# An antibody Fv against NAD(P)H-dependent oxidoreductase subunit E

The binder covers a patch of helices and neighbouring loops on NAD(P)H-dependent oxidoreductase subunit E from Pseudomonadota, where nonpolar side chains lie among charged ones. All structures and binding effects described here are computed, and none has been measured.

Target sequence: MSDIAKPTMAAYDRYVLVCAGKNCTHHGEGPALYEELKTKLKQLGLTEGKIVIKRGKVHCFGVCTAGPLLCVQPDGVWYYAVDSERLDKIIDMHLIGGQPVTEWVFHQGPRCHA

Starting Fv: VH: QVQLQESGPGLVKPSETLSLTCTVSGFKGPAGFKHWVRQAPGKGLEWLGVINKYEPPQYNTPFTSRLTISVDTSKNQFSLKLSSVTAADTAVYYCARQSFGALEHWGQGTLVTVSS VL: EIVLTQSPDFQSVTPKEKVTITCRASQSVSDKLHWYQQKPDQSPKLLIKHASTLESGIPSRFSGSGSGTDFTLTINSLEAEDAATYYCQQTYSYPYTFGQGTKLEIK

A model of the two together, with the target as the first chain:
Amino acid sequence: MSDIAKPTMAAYDRYVLVCAGKNCTHHGEGPALYEELKTKLKQLGLTEGKIVIKRGKVHCFGVCTAGPLLCVQPDGVWYYAVDSERLDKIIDMHLIGGQPVTEWVFHQGPRCHA
Amino acid sequence: QVQLQESGPGLVKPSETLSLTCTVSGFKGPAGFKHWVRQAPGKGLEWLGVINKYEPPQYNTPFTSRLTISVDTSKNQFSLKLSSVTAADTAVYYCARQSFGALEHWGQGTLVTVSS
Amino acid sequence: EIVLTQSPDFQSVTPKEKVTITCRASQSVSDKLHWYQQKPDQSPKLLIKHASTLESGIPSRFSGSGSGTDFTLTINSLEAEDAATYYCQQTYSYPYTFGQGTKLEIK
């Protein structure tokens, strides 16, 4: 039996994950996008307060093409080829506004595609 | 914390243009979806339209010929212009900002009276 | 356009009672239905988003349910400060629309 106390998590509204692996892009665009996301969420006041967006990077989503890849949970919305311009629109329309940018969505899960 | 405040003339003559500005304070002023909603005295809420940075505005059907919604990113403001007003346009006008699909932040409202 | 019809238009209620307000959409709006409270001379206030998600800071006596065309706002054990007009709103398709409102008064 473990004596480790159960951790707690503060409330949040969305979790955004970025693929930082080597197979989705050729020049480190995934890790660079993650750092850009982190900075923009902080500058926009989206890391605390009334709207809280968590972010993380993952090694691989199991989709190894057309990066940078980004997903928004719990919505289950997956974006491809996310550059800086697309990231700005996703933050504004989807993360703040609640409306996915459907032209860049390649999957909405877990089992349904709209 | 996001706060919205409507401003503009409280009295407008018939046939003229009603013009209001919503000032957004807090992070990301003009970001997201910005809405105008009105409420005639003693009546219900009426959605007027929405604008965001990336798409043309959308207007409620009766207002498509008279209504212009615009945004000024540099001033953290968005605006409403309603042309050719009549007494039927007398109402409290609210600006609101959409968060997660719903109108989470509302201004205090400003009464606009259309009268000679 | 999607018409939202609320019921009742008006209800006079006793404190501590359970209150149910309905909103019926003329066509499916999925879960894109939200509830607002408006007290006299105040701006509307978001209570419930996406049919059933309680907005932060709203007392737990408020709850929402439904999907598609039939939605319900419930106030368990009514408080005096809940006297207000309540509106549903759909954001499924443009133009966005509100219900006509339900006014609750205290007996």

Binder residues carry H: for the heavy chain or L: for the light chain, and residues without a prefix belong to the target. Numbering is sequential along each chain. Each mutant is made from, and compared with, the best design so far, called the working design.

## The heavy-chain loops across the patch

Mutant 1 is H:p.Tyr54Glu/H:p.Phe100Asn. H:Tyr54 in CDR-H2 lies against the helical residues Lys89, Asp92 and Met93. H:Phe100 in CDR-H3 touches Asp13, Arg14, Ile51 and Ile53 and shares a backbone hydrogen bond with Ile96. How is predicted binding affected?

Result: Negatively, so the start remains the working design. The mutant cannot be placed reliably on the target. Exchanging aromatic rings for smaller polar groups probably removes useful packing, though either replacement could be responsible.

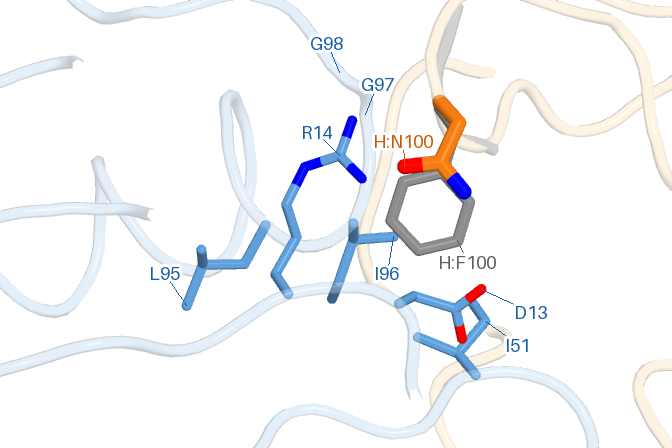
H:p.Phe100Asn is overlaid on the earlier pose, with the old side chain gray, the new one orange and target residues, including Asp13, Arg14 and Ile51, blue. Dashes in these pictures mark polar contacts in a single prediction; the discussion ignores those that don't recur across predictions.

Mutant 2 is H:p.Gly29Tyr/H:p.Phe100Leu. H:Gly29 in CDR-H1 has no lasting contact, while H:Phe100 sits against Asp13, Arg14, Ile51 and Ile53. True or false: this mutant is predicted to bind less tightly than the working design?

Result: False; it is predicted to bind far more tightly, and both replacements are carried forward. H:Tyr29 rests on Leu44, Leu46 and Ile96. H:Leu100 keeps Asp13, Ile51 and the backbone bond to Ile96. Lys50 gains a salt bridge with L:Glu55 and stays paired with H:Glu104, although it no longer packs against it. The tyrosine plausibly buries nonpolar surface that glycine cannot reach, but its share of the gain cannot be separated from the leucine's.

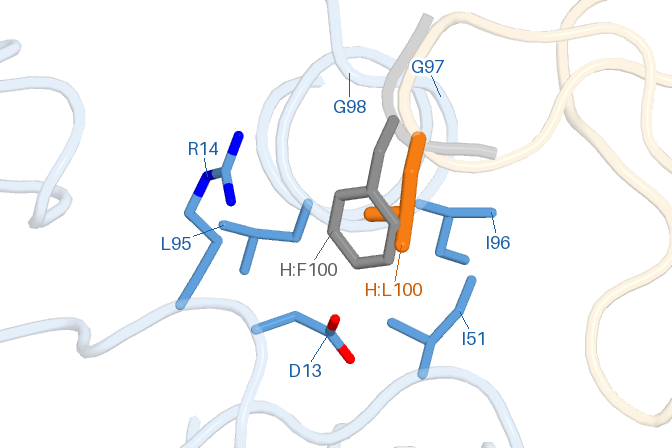
H:p.Phe100Leu is shown beside Asp13, Arg14, Ile51 and Ile96.

## The surroundings of Met93 and Lys50

Mutant 3 is H:p.Glu55Gln/L:p.Glu55Gln. H:Glu55 in CDR-H2 leans on Met93, and L:Glu55 in CDR-L2 forms a salt bridge with Lys50. Is it correct to say that this mutant outperforms the working design in modelled binding?

Result: Incorrect; it is predicted to underperform by a wide margin and is set aside. H:Gln55 still meets Met93, but L:Gln55 has no steady partner. Glutamine keeps roughly the shape of glutamate without its charge, so the lost salt bridge may contribute, though the contacts do not fully explain so large a drop.

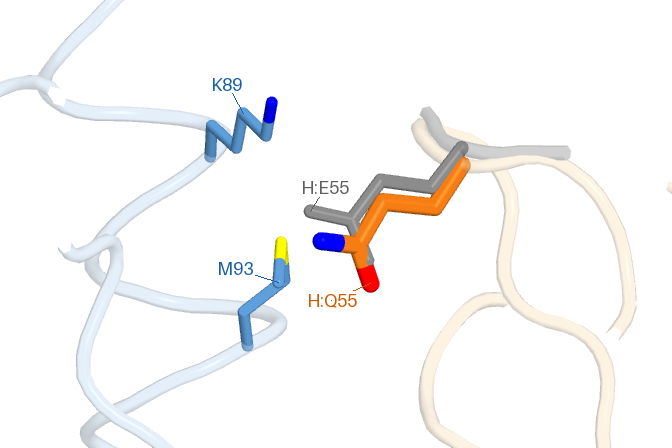
H:p.Glu55Gln is shown with Lys89 and Met93.

Mutant 4 is H:p.Gly32Asn/H:p.Glu104Arg. The backbone of H:Gly32 in CDR-H1 hydrogen-bonds to Asp92, and H:Glu104 in CDR-H3 pairs with the charge of Lys50. How is computed binding affected?

Result: It isn't, really, and the working design stays. H:Asn32 packs against Asp92, H:Arg104 hydrogen-bonds to the Lys50 backbone, and H:Tyr29 reaches Ile51. Lys50 loses its salt bridges, including that with L:Glu55, while H:Lys28 leaves Leu44 and H:Glu55 leaves Met93. Gains and losses may cancel, which suggests that charge pairing with Lys50 is not indispensable.

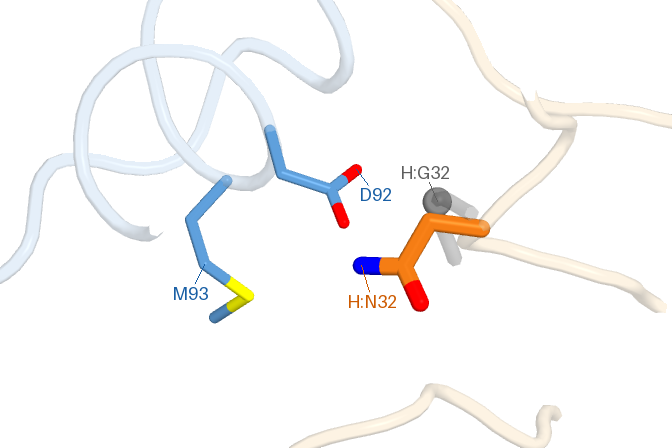
H:p.Gly32Asn is shown with Asp92 and Met93.

## CDR-H2 and CDR-H3 along the helical stretch

Mutant 5 is H:p.Gln98His/H:p.Leu100Gly. In CDR-H3, H:Gln98 hydrogen-bonds to the Gly97 backbone, and H:Leu100 nestles against Asp13 and Ile51. True or false: predicted binding is weaker than in the working design?

Result: True, it is predicted to be far weaker, and no dependable binding arrangement emerges. Glycine has no side chain to cover Ile51 and may loosen the loop, while histidine may not reproduce the hydrogen-bond geometry of glutamine.

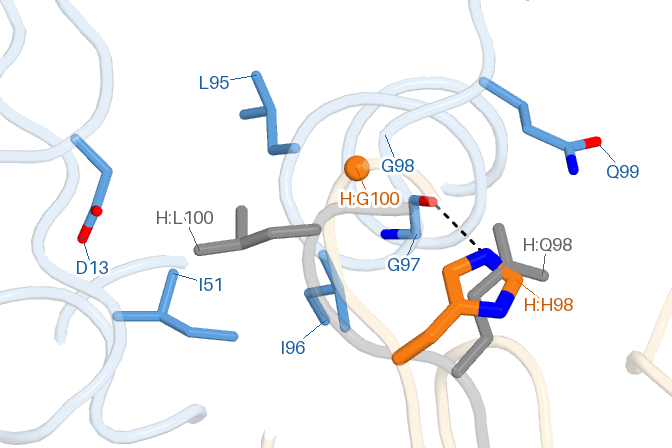
H:p.Gln98His/H:p.Leu100Gly is shown near Asp13, Ile51, Ile96 and Gly97.

Mutant 6 is H:p.Tyr54Arg/H:p.Leu100Asp. H:Tyr54 covers Lys89, Asp92 and Met93, and H:Leu100 touches Asp13 and Ile51. Is it correct to expect this mutant to outperform the working design?

Result: Incorrect; its computed binding is much poorer, and its position on the target is uncertain. Like charges may be the trouble, since the aspartate would sit near Asp13 and the arginine near Lys89.

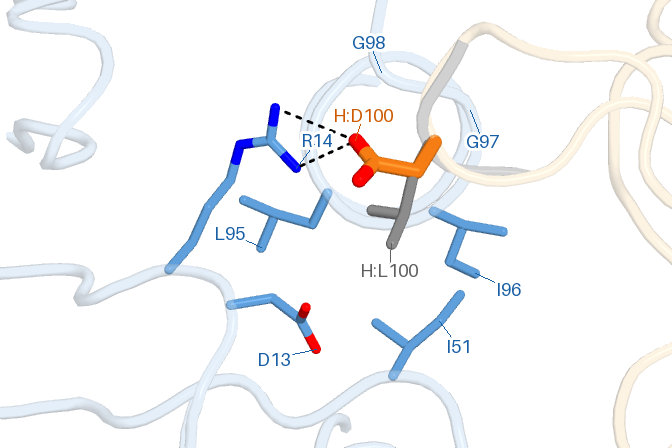
H:p.Leu100Asp is shown among Asp13, Arg14, Ile51 and Ile96.

Mutant 7 is H:p.Tyr54Gly/H:p.Glu55Ala. Both original residues touch Met93, and the tyrosine also meets Lys89 and Asp92. How do these replacements affect predicted binding?

Result: Very negatively, with no trustworthy model of the complex. Trimming these neighbours probably strips CDR-H2 of much of the surface it lays against the helix.

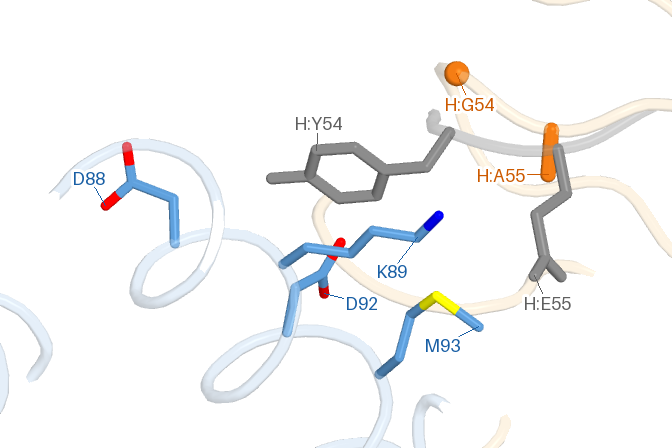
H:p.Tyr54Gly/H:p.Glu55Ala is overlaid on the earlier pose beside Asp88, Lys89, Asp92 and Met93.

Mutant 8 is H:p.Glu55Val/H:p.Ser99Glu. H:Glu55 rests on Met93, while H:Ser99 in CDR-H3 only grazes Ile51, Ile96 and Gly97. True or false: this mutant is expected to bind less tightly than the working design?

Result: False; modelled binding is far tighter, and both replacements join the working design. H:Val55 sits on Met93 and H:Glu99 on Ile51. H:Tyr29 and H:Asn52 now hydrogen-bond to Asp92, and H:Glu104 packs against Lys50 again, while H:Phe33 gives up Gly97 and H:Tyr54 gives up Met93. Valine plausibly suits the nonpolar methionine, and the methylene groups of glutamate reach farther than serine does. Neither replacement can be credited alone.

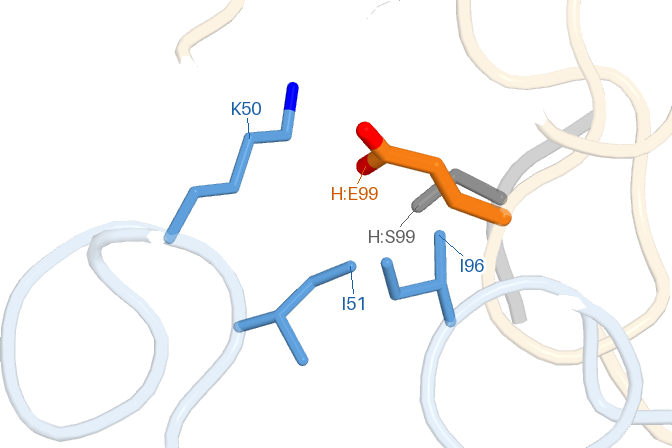
H:p.Ser99Glu is shown with Lys50, Ile51 and Ile96.

## The flanks at Leu44, Ile51 and Gln99

Mutant 9 is H:p.Lys28Ser/H:p.Leu100Tyr. H:Lys28 in CDR-H1 lies along Leu44, and H:Leu100 contacts Asp13 and Ile51. Is it correct to say that predicted binding surpasses that of the working design?

Result: Incorrect; the prediction falls far short. H:Ser28 makes no lasting contact. H:Tyr100 keeps the backbone bond to Ile96 but trades Asp13 and Ile51 for Arg14. H:Phe33 regains Gly97, and H:Tyr29 loses its hydrogen bond to Asp92. Serine seems too short for Leu44, and tyrosine may be too bulky to sit where leucine does.

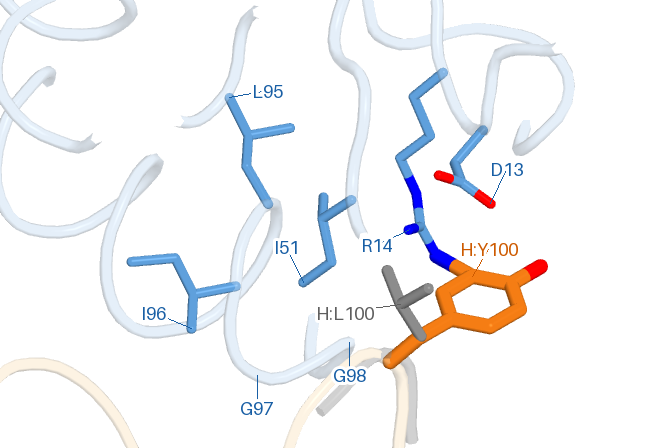
H:p.Leu100Tyr is shown beside Asp13, Arg14, Ile51 and Ile96.

Mutant 10 is H:p.Lys28Glu/L:p.Tyr94Phe. H:Lys28 touches Leu44, and L:Tyr94 in CDR-L3 just brushes Gln99. How is modelled binding affected?

Result: Negatively, and by a lot. H:Glu28 only skims Leu44, L:Phe94 has no steady contact, and H:Tyr29 loses Asp92, hydrogen bond included, as well as Ile96. The longer hydrocarbon stem of lysine may help seat CDR-H1, although the missing light-chain hydroxyl could also matter.

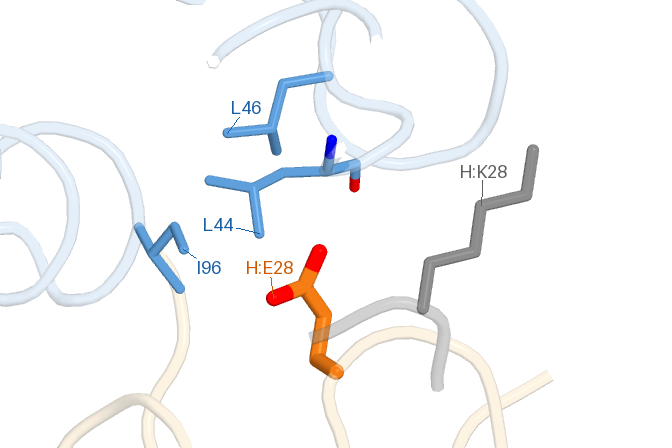
H:p.Lys28Glu is shown near Leu44, Leu46 and Ile96, with the old binder overlaid on the new pose.

Mutant 11 is H:p.His105Gln/L:p.Tyr94His. H:His105 in CDR-H3 makes only glancing contact with Lys50, as L:Tyr94 does with Gln99. True or false: this mutant is predicted to bind less tightly than the working design?

Result: True, its predicted binding is much weaker. H:Gln105 still grazes Lys50, and L:His94 finds no stable partner. Elsewhere, H:Tyr29 parts from Asp92 and H:Leu100 from Ile51. The faint contacts at the replaced positions do not explain the drop, so the effect may be indirect.

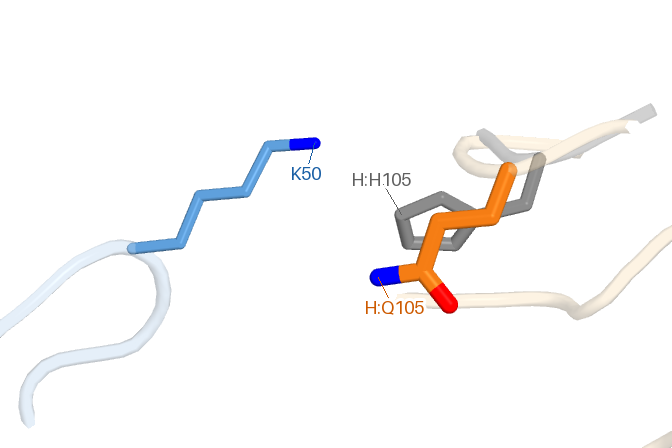
H:p.His105Gln is shown beside Lys50.

Mutant 12 is H:p.Glu99Val/L:p.Tyr94Ser. H:Glu99 lies against Ile51, and L:Tyr94 scarcely reaches Gln99. Is it correct to say that this mutant outperforms the working design in computed binding?

Result: Incorrect; it is predicted to do far worse. H:Val99 keeps Ile51, but L:Ser94 has no lasting contact, and again H:Tyr29 loses Asp92 and H:Leu100 loses Ile51. Mutants 10 to 12 all replace L:Tyr94 and all disturb H:Tyr29, hinting that the light-chain tyrosine supports the binding geometry. Each also carries another replacement, so this remains an inference.

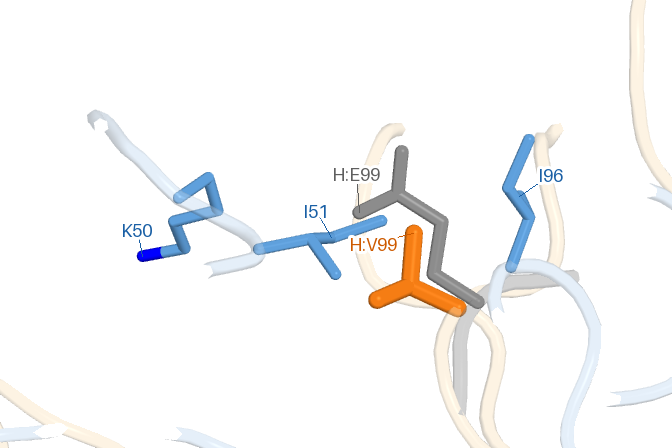
H:p.Glu99Val is shown with Lys50, Ile51 and Ile96.

## The centre, from Asp92 to Gly97

Mutant 13 is H:p.Gln98Thr/H:p.Gly101Tyr. H:Gln98 presses against Gly97 and hydrogen-bonds to its backbone, while H:Gly101 bonds to the same residue, backbone to backbone. How is predicted binding affected?

Result: Very negatively, and the Fv cannot be positioned with confidence. Threonine is probably too short to reach Gly97, and a tyrosine ring may not fit where the backbones approach so closely.

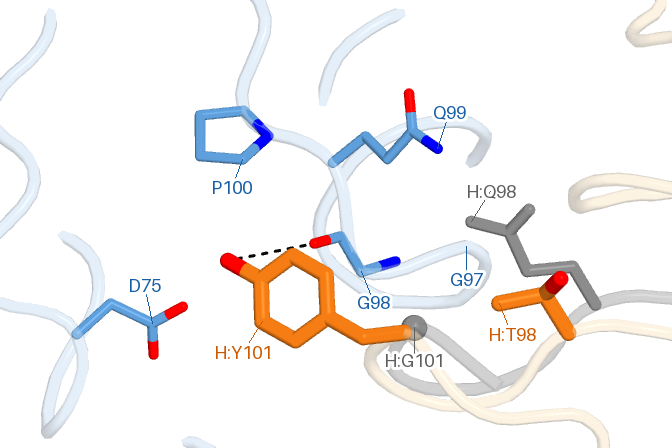
H:p.Gln98Thr/H:p.Gly101Tyr is shown near Asp75, Gly97, Gly98 and Gln99.

Mutant 14 is H:p.Tyr54Val/H:p.Leu100Trp. H:Tyr54 now spans Asp88, Lys89 and Asp92, and H:Leu100 meets Asp13 and Ile51. True or false: expected binding is weaker than in the working design?

Result: True, it is expected to be far weaker, and no reliable contacts can be assigned. Tryptophan may overfill the space beside Ile51, while valine probably covers less of the helix than tyrosine.

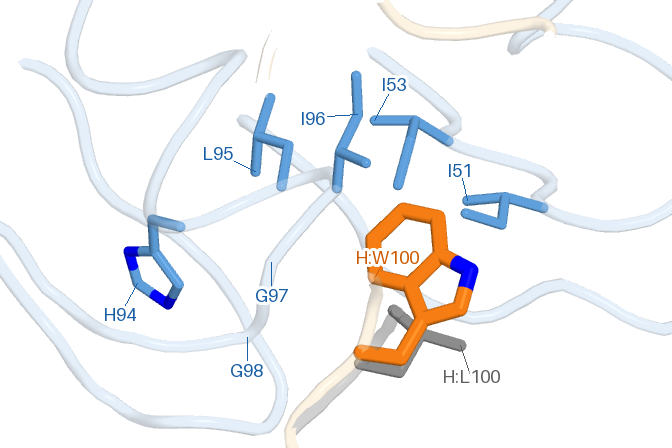
H:p.Leu100Trp is overlaid on the earlier pose near Ile51, Ile53, Leu95 and Ile96.

Mutant 15 is H:p.Asn52Trp/L:p.Glu55Trp. H:Asn52 in CDR-H2 hydrogen-bonds to Asp92, and L:Glu55 now only brushes Lys50. Is it correct to expect better binding than from the working design?

Result: Incorrect; predicted binding is much worse, with no convincing placement on the target. H:Trp52 would probably crowd the helix and sacrifice the bond to Asp92, though the added light-chain bulk may contribute too.

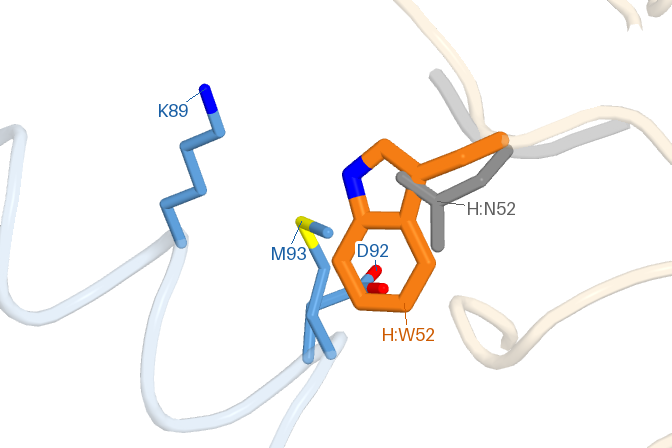
H:p.Asn52Trp is overlaid on the earlier pose beside Lys89, Asp92 and Met93.

## The whole interface

The best design overall is mutant 8, which differs from the start by H:p.Gly29Tyr/H:p.Glu55Val/H:p.Ser99Glu/H:p.Phe100Leu. It is predicted to bind far better than the start, and its interface is modelled with confidence.

Final Fv: VH: QVQLQESGPGLVKPSETLSLTCTVSGFKYPAGFKHWVRQAPGKGLEWLGVINKYVPPQYNTPFTSRLTISVDTSKNQFSLKLSSVTAADTAVYYCARQELGALEHWGQGTLVTVSS VL: EIVLTQSPDFQSVTPKEKVTITCRASQSVSDKLHWYQQKPDQSPKLLIKHASTLESGIPSRFSGSGSGTDFTLTINSLEAEDAATYYCQQTYSYPYTFGQGTKLEIK

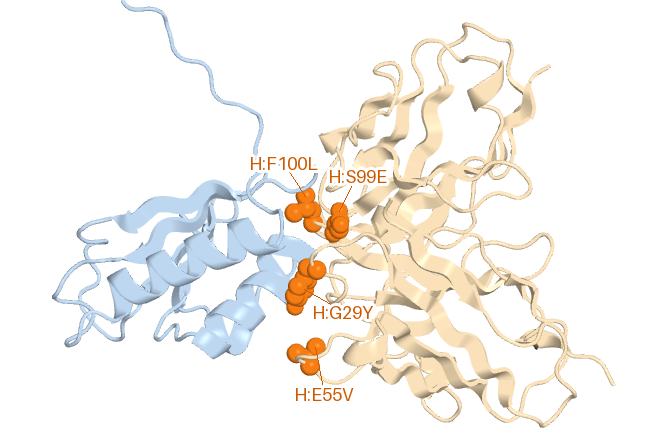
The final complex shows the target in pale blue and the binder in pale orange, with side chains that differ from the start as orange spheres.

Because replacements come in pairs, the preference at any single position is inferred. Along the helices, the predictions favor aromatic and nonpolar cover: H:Tyr29 on Leu44 and Ile96, H:Tyr54 across Asp88, Lys89 and Asp92, and H:Phe33 and H:Val55 on Met93. They also favor hydrogen bonds to Asp92 from H:Tyr29, a compact H:Asn52 and the H:Gly32 backbone.

In CDR-H3, they favor a medium-sized nonpolar side chain, H:Leu100, beside Asp13 and Ile51, with H:Glu99 also reaching Ile51. The amide of H:Gln98 and the backbones of H:Leu100 and H:Gly101 fasten this loop to the target backbone at Ile96 and Gly97. Around the edge, the long H:Lys28 lies on Leu44, the acidic H:Glu104 pairs with Lys50, though that pairing appears replaceable, and L:Tyr96 hydrogen-bonds to Gln99.

The predictions disfavor tiny, polar or oversized replacements for H:Leu100, loss of the H:Tyr54 ring, and added bulk at H:Asn52 or H:Gly101. They also argue against treating a light contact as free to change, since every mutant lacking L:Tyr94 is predicted to bind far less well.